Researcher: The target is the antibiotic biosynthesis monooxygenase from Flavobacteriales: MLTYWKNGQAPSAPFFAVIFVSKKTDELEGYAAMDDLLMNEAQKQMGFLGYSSVSNSEGGIFISYWASREAIDIWRKHTDHQVAKQKAPRQWYQYYLSIISEVSSVREFHKNIQAMAE

The starting binder is a nanobody, numbered sequentially along its chain: QVQLVESGGGLVQAGGSLRLSCAASGMNVGPYPMGWYRQAPGKQRELVAAILGGRVLGYGDSVKGRFTISRGNAKNTVYLQMNSLSVEDTAVYYCARGGFSGGPLLTPADATYWGQGTQVTVSS

Predicted structure:
Amino acid sequence: MLTYWKNGQAPSAPFFAVIFVSKKTDELEGYAAMDDLLMNEAQKQMGFLGYSSVSNSEGGIFISYWASREAIDIWRKHTDHQVAKQKAPRQWYQYYLSIISEVSSVREFHKNIQAMAE
Amino acid sequence: QVQLVESGGGLVQAGGSLRLSCAASGMNVGPYPMGWYRQAPGKQRELVAAILGGRVLGYGDSVKGRFTISRGNAKNTVYLQMNSLSVEDTAVYYCARGGFSGGPLLTPADATYWGQGTQVTVSS
């Protein structure tokens, strides 16, 4: 499972995804603390719907889901401000790519893992 | 500032049950993967169970069908119901939180925070 939905299930389309693809450096001092700060603040933002995440030693893909473009714009201004107060973000990433996309449909499947685990 | 505090450990007879709790403080852990690991003396820390947003991510092979992970209504407490305990379940049990940009907490390397642990001892 790589996806968290704030309300327990995928929302009805349309909605928006912010896709962040990155490769980290070895200089990650402060990264975990900023990661925690941003998630704590994101889950409080109006319009936050959830996220999907996967990573390995080569890099990662993190997708945040939002109800509106306005919600994304408010959130990005907030994160830019928080990052500007900290010294570390340019040291954390060797590469990153940020994409805003509109989601026109969603379909989700879960194999019944809880029944299997019991 | 982030703290995970386990409770509910203790001594129990084989065949018995215990319920462990993990209370998180200093942050809302609802959007993060949460899990239980255990470590017996001289052994490596191993997965017991992991959960994300109310959905079970997995169980360790040796505990499937006997243990159940769940979250509290406020989602800042994680529980482990342990039934049909045997001597092989004796270990220190640790609560763990994963990262939101990391893996699903299926290996110890996926954990970013650990609790102090609670001892479970199963007597024959």

Modeller: All structures and binding effects here are computed rather than measured.

Researcher: If the binder's Gly99, in CDR3, becomes Ser, does binding suffer?

Modeller: No, predicted binding actually improves, and Ser99 enters the baseline. Both residues only graze the target's Asp35, and a backbone hydrogen bond between framework Gly65 and target Ala117 disappears, so the contacts don't explain the gain.

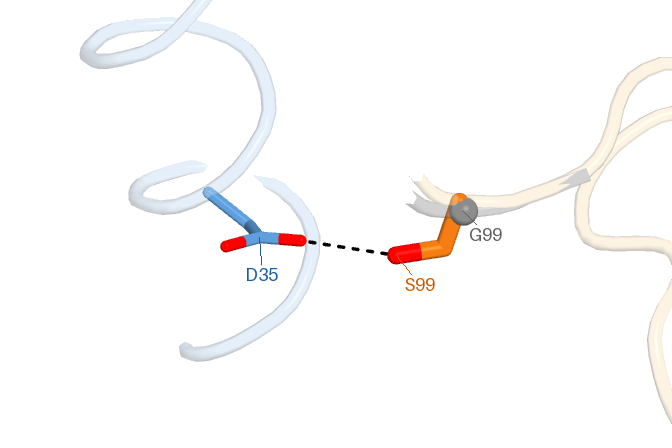
Gly99 to Ser beside target Asp35, with the old side chain gray, the new one orange and target residues blue. Only one of the repeated predictions is pictured each time, with dashes for its possible hydrogen bonds; some don't hold up in repeat predictions, and the text doesn't count them.

Researcher: Is Pro33 to Ile in CDR1, with Arg55 to Tyr in CDR2, worth pursuing?

Modeller: No, it is predicted to bind far worse. In the baseline, Pro33 brushes target Tyr51, while Arg55 lies against target His110 and hydrogen-bonds to it. The variant cannot be placed reliably, and neither substitution can be blamed alone.

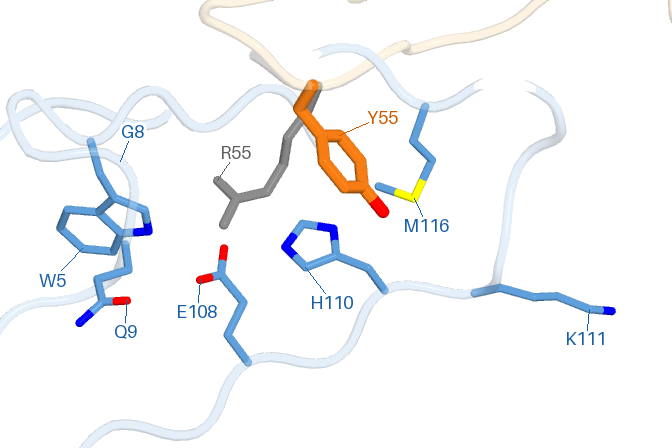
Arg55 to Tyr, overlaid on the baseline pose, near target Trp5, Glu108 and His110.

Researcher: True or false: Gly102 to Gln in CDR3 would boost affinity.

Modeller: False; computed affinity stays about level, so Gly102 remains. Glycine skims the target's Ser53 and Ser55, and glutamine only Ser55. Binder Tyr59 gains contact with target Gln114, to no evident benefit.

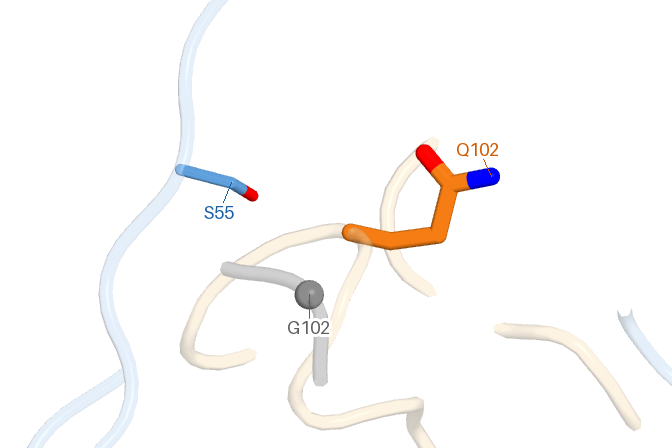
Gly102 to Gln beside target Ser55.

Researcher: What consequence does Gly53 to Val in CDR2, with Phe100 to Ser in CDR3, have?

Modeller: Modelled binding becomes weaker, and both are dropped. Valine sits more snugly against target Tyr4 than glycine does. Ser100 keeps the ring's contacts with target Met39 and Tyr51, plus the backbone hydrogen bond to target Ser53, but loses Asp35 and Phe62. This round cannot separate that loss from the restriction valine may impose on CDR2.

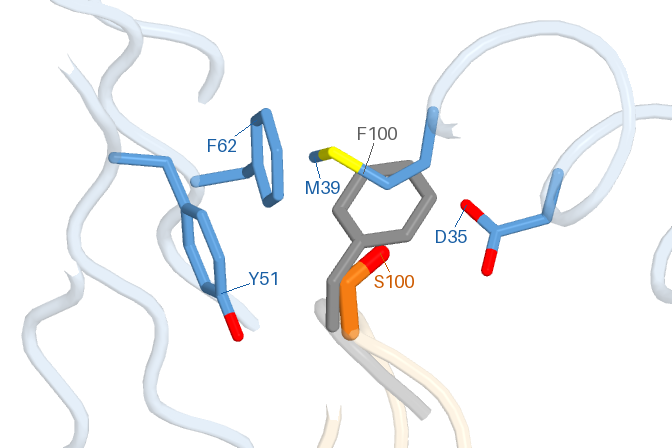
Phe100 to Ser among target Asp35, Met39, Tyr51 and Phe62.

Researcher: Could Pro31 to Ile in CDR1, with Ile51 to Trp in CDR2, give a tighter hold?

Modeller: No, the predicted hold is far looser, so the baseline stands. Pro31 nestles against the target's Tyr4, Met39 and Gln43, its backbone hydrogen-bonded to target Tyr51, while binder Ile51 meets target Ala117. The variant has no dependable pose; losing proline's rigidity or adding tryptophan's bulk could be responsible.

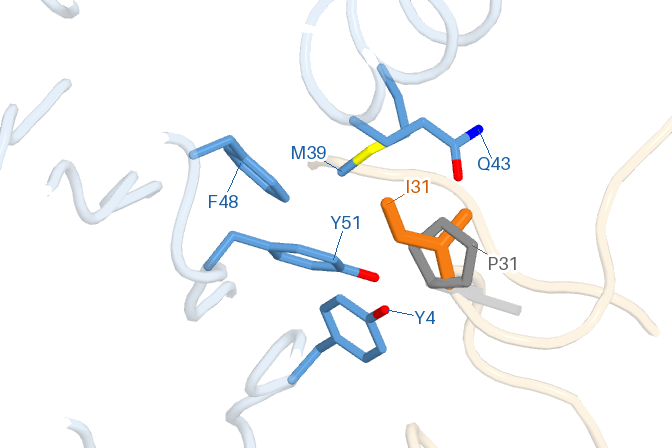
Pro31 to Ile among target Tyr4, Met39, Gln43 and Tyr51.

Researcher: Would binding suffer with Tyr59 to Val in CDR2?

Modeller: No, it is predicted to improve greatly, and Val59 joins Ser99 in the baseline. Tyrosine only brushes target Ala115, and valine makes no lasting target contact, so the contacts offer no explanation. Perhaps the smaller, branched side chain suits the nanobody's own structure.

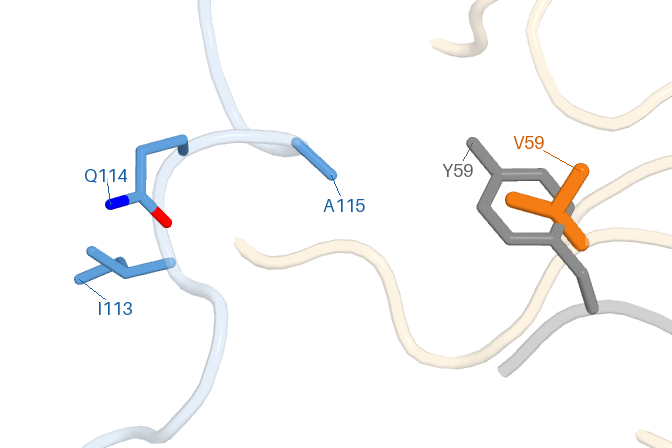
Tyr59 to Val near target Ile113, Gln114 and Ala115.

Researcher: Is Val56 to Ile, also in CDR2, worth pursuing?

Modeller: Not for binding, which is essentially unchanged in the prediction, so Val56 stays. Valine scarcely reaches target Ala115 and isoleucine has no consistent partner, suggesting little is at stake in this swap.

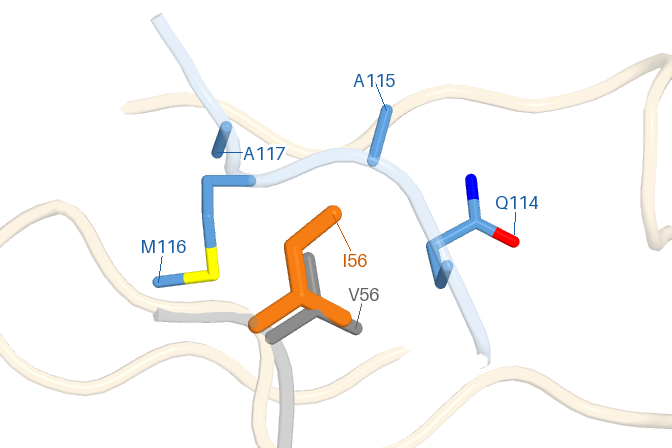
Val56 to Ile near target Gln114, Ala115, Met116 and Ala117.

Researcher: True or false: Met27 to Gln in CDR1, with Leu57 to Met in CDR2, would boost affinity.

Modeller: False; predicted affinity falls sharply, and neither is kept. Gln27 hydrogen-bonds to target Asn40, where methionine simply rests against it. Position 57 trades a faint touch on target Leu2 for packing against target Met1. The binder shifts, its Leu52 meeting target Thr3 and its Asn28 losing packing and a backbone hydrogen bond with target Gln43. The new contacts apparently fail to compensate.

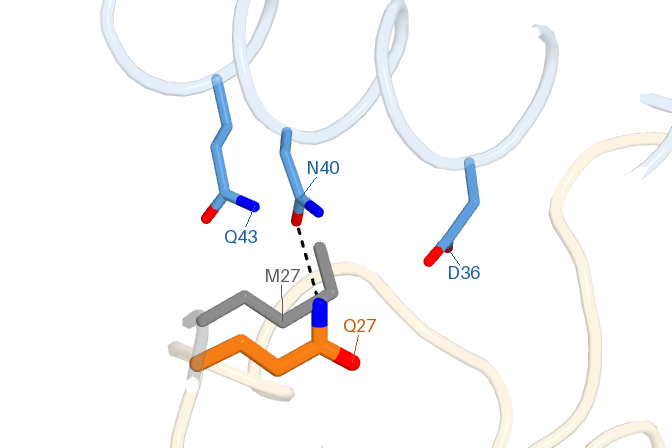
Met27 to Gln beside target Asp36, Asn40 and Gln43.

Researcher: What does Leu52 to Met in CDR2 do to binding?

Modeller: Computed binding becomes much weaker, so Leu52 stays. Leucine lies against the target's Leu2 and Tyr4; methionine keeps Tyr4 but exchanges Leu2 for Thr3. Both side chains are hydrophobic, which suggests that leucine's branched shape matters on this strand.

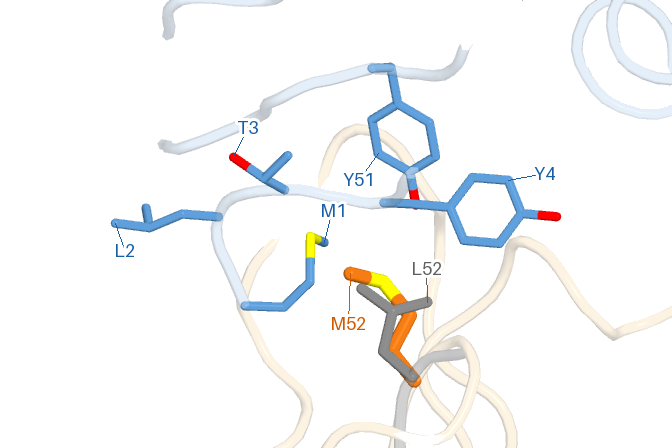
Leu52 to Met beside target Leu2, Thr3 and Tyr4.

Researcher: Could the binder's Arg55 to Ser tighten its hold?

Modeller: No, the modelled hold is much looser, and Arg55 remains. Arginine hydrogen-bonds to the target's Thr3 backbone and to His110, which it also leans on. Serine, probably too short to span them, contacts target Met1 instead. As the pose moves, binder Gly102 gains a backbone hydrogen bond to target Ser55, but Asn28 loses its backbone bond to target Gln43, and Pro33 leaves target Leu2.

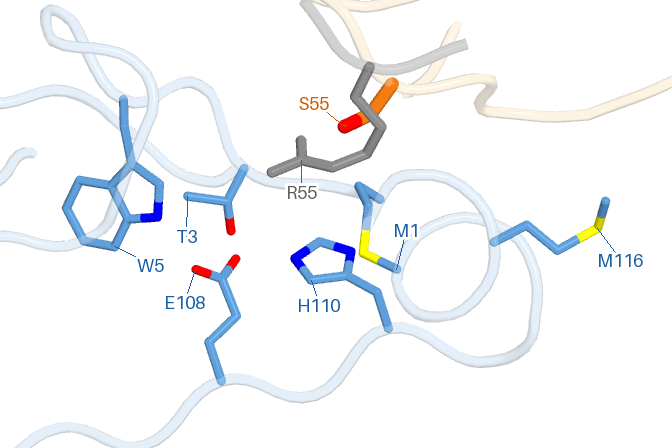
Arg55 to Ser near target Met1, Thr3, Glu108 and His110.

Researcher: If CDR1 takes both Pro31 to Glu and Tyr32 to Asn, does binding suffer?

Modeller: Yes, predicted binding suffers badly, and the baseline holds. Pro31 and Tyr32 both cover target Met39, and Tyr32 hydrogen-bonds to target Asp36. No trustworthy pose emerges for the variant, but these polar replacements may cover methionine poorly, and glutamate brings negative charge toward an acidic helix.

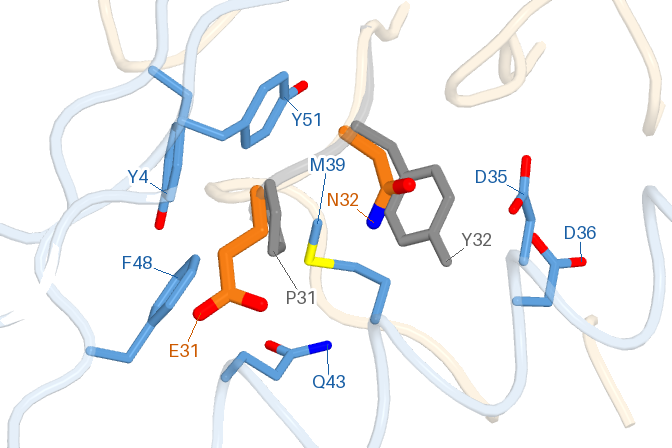
Pro31 to Glu and Tyr32 to Asn, overlaid on the baseline pose, near target Tyr4, Asp36, Met39 and Gln43.

Researcher: Is the binder's Leu57 to Tyr worth pursuing?

Modeller: No, it is expected to bind worse, so Leu57 stays. Tyrosine settles against target Met1 where leucine grazes target Leu2, and binder Leu52 picks up target Thr3. The Met57 variant shows the same pattern, hinting that longer side chains here disturb CDR2's seating.

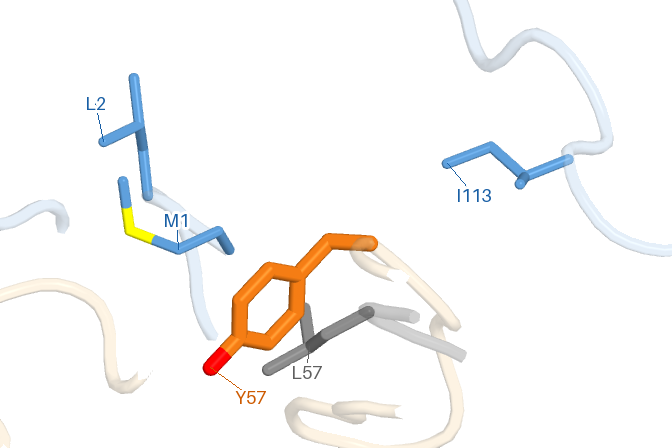
Leu57 to Tyr near target Met1, Leu2 and Ile113.

Researcher: True or false: Asn28 to Gln with Pro31 to Met, both in CDR1, would boost affinity.

Modeller: False; computed affinity drops steeply, and both are discarded. Gln28 loses the hydrogen bonds and packing that asparagine has with target Gln43. Met31 keeps proline's contacts except target Met39. The binder repositions: Tyr32 switches its hydrogen bond from target Asp36 to Asn40, Arg55 reaches the target's Met1 and Gly8 backbone, and Pro33 and Leu52 both leave target Leu2. The compact original pair may help align both loops.

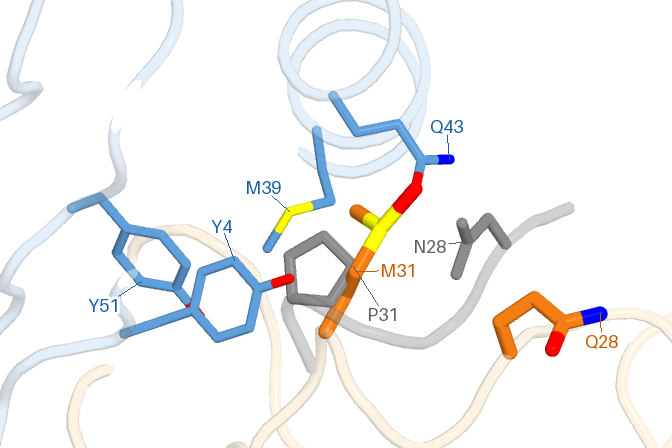
Asn28 to Gln and Pro31 to Met among target Tyr4, Met39, Gln43 and Tyr51.

Researcher: What follows from Pro33 to Tyr in CDR1, with Gly54 to Phe in CDR2?

Modeller: Predicted binding becomes far weaker, leaving the baseline unchanged. Pro33 rests on target Leu2, while Gly54 has no stable target contact. The variant's placement is too uncertain to read, though either large ring might distort its loop.

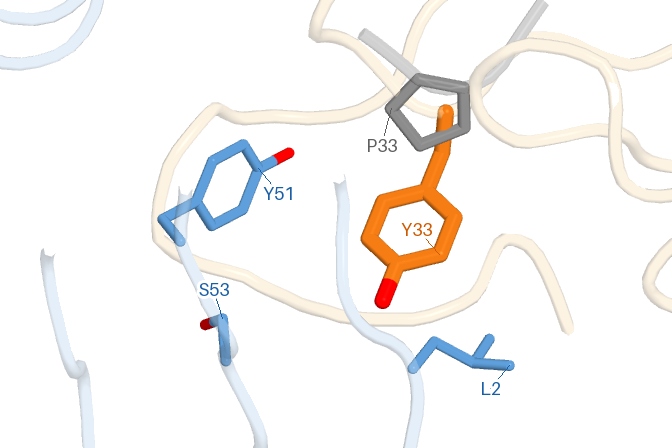
Pro33 to Tyr near target Leu2, Tyr51 and Ser53.

Researcher: Could Tyr32 to Phe with Phe100 to Asn give the binder a tighter hold?

Modeller: Yes, a tighter hold is predicted, and both enter the baseline. Phe32 stays against target Met39 but gives up the hydrogen bond to target Asp36. Asn100 retains target Met39, Tyr51 and the backbone bond to Ser53, losing Asp35 and Phe62 just as Ser100 does. These losses don't explain the gain, and neither substitution earns sole credit, but the hydroxyl at 32 and the ring at 100 appear dispensable together.

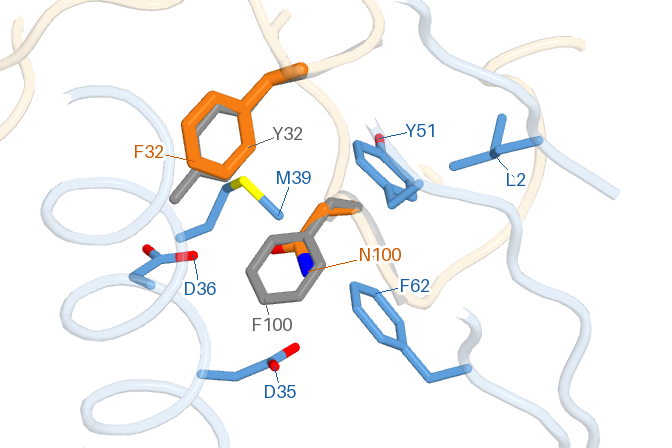
Tyr32 to Phe and Phe100 to Asn among target Asp35, Asp36, Met39, Tyr51 and Phe62.

Researcher: Would binding suffer with the binder's Leu52 to Lys?

Modeller: Yes, modelled binding suffers severely, so leucine is retained. Its fit against target Leu2 and Tyr4 gives way to a complex with no reliable arrangement. Lysine is unbranched like methionine, and its charge probably suits this hydrophobic patch poorly.

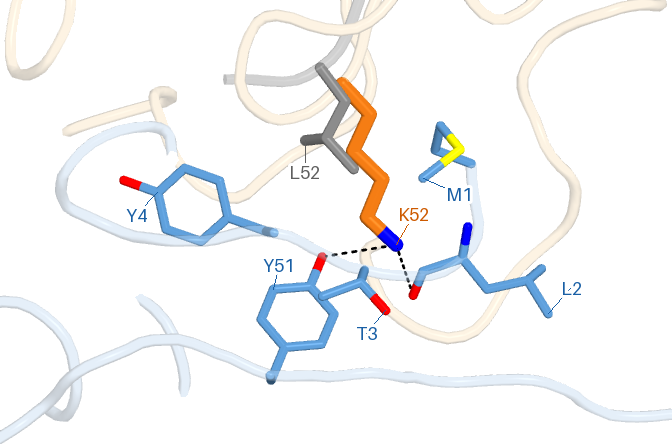
Leu52 to Lys beside target Leu2, Thr3 and Tyr4.

Researcher: Which design ranks highest overall?

Modeller: The one carrying Tyr32 to Phe, Tyr59 to Val, Gly99 to Ser and Phe100 to Asn, predicted to bind far better than the start, with a confidently modelled interface: QVQLVESGGGLVQAGGSLRLSCAASGMNVGPFPMGWYRQAPGKQRELVAAILGGRVLGVGDSVKGRFTISRGNAKNTVYLQMNSLSVEDTAVYYCARGSNSGGPLLTPADATYWGQGTQVTVSS

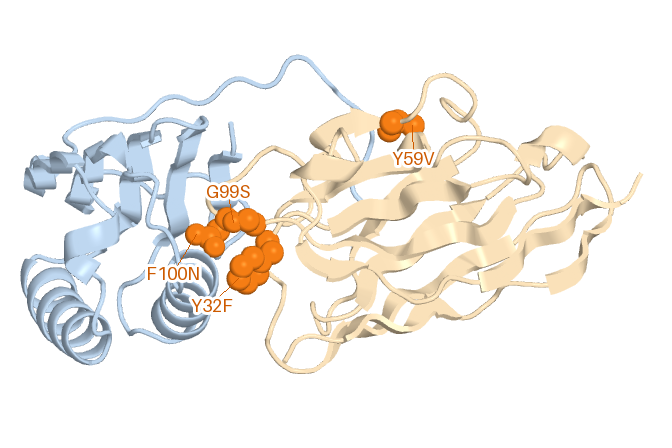
The whole final complex, with the target pale blue, the binder pale orange and side chains that differ from the start as orange spheres.

Researcher: What does this target want from a binder?

Modeller: Along the target's helix, the predictions favor Met27 against Asn40, a short hydrogen-bonding Asn28 at Gln43, the rings of Pro31 and Phe32 over Met39, and a positive Arg97 paired with Asp36. On the target's Leu2 and Tyr4 they favor a branched, hydrophobic Leu52, with Pro33 also covering Leu2. The binder's long Arg55 reaches target His110 and, in this design, forms a salt bridge with Glu108. In CDR3, Asn100 suffices against target Met39 and Tyr51 when paired with Phe32, and the backbones of Asn100 and Ser101 hydrogen-bond to target Ser53 and Ser55. Binder Val59 and Ser99 are favored despite little or no direct contact.

The predictions argue against replacing the binder's Leu52, shortening Arg55 or enlarging Leu57. They also discourage disturbing Asn28 or the CDR1 prolines, though that evidence comes only from paired substitutions.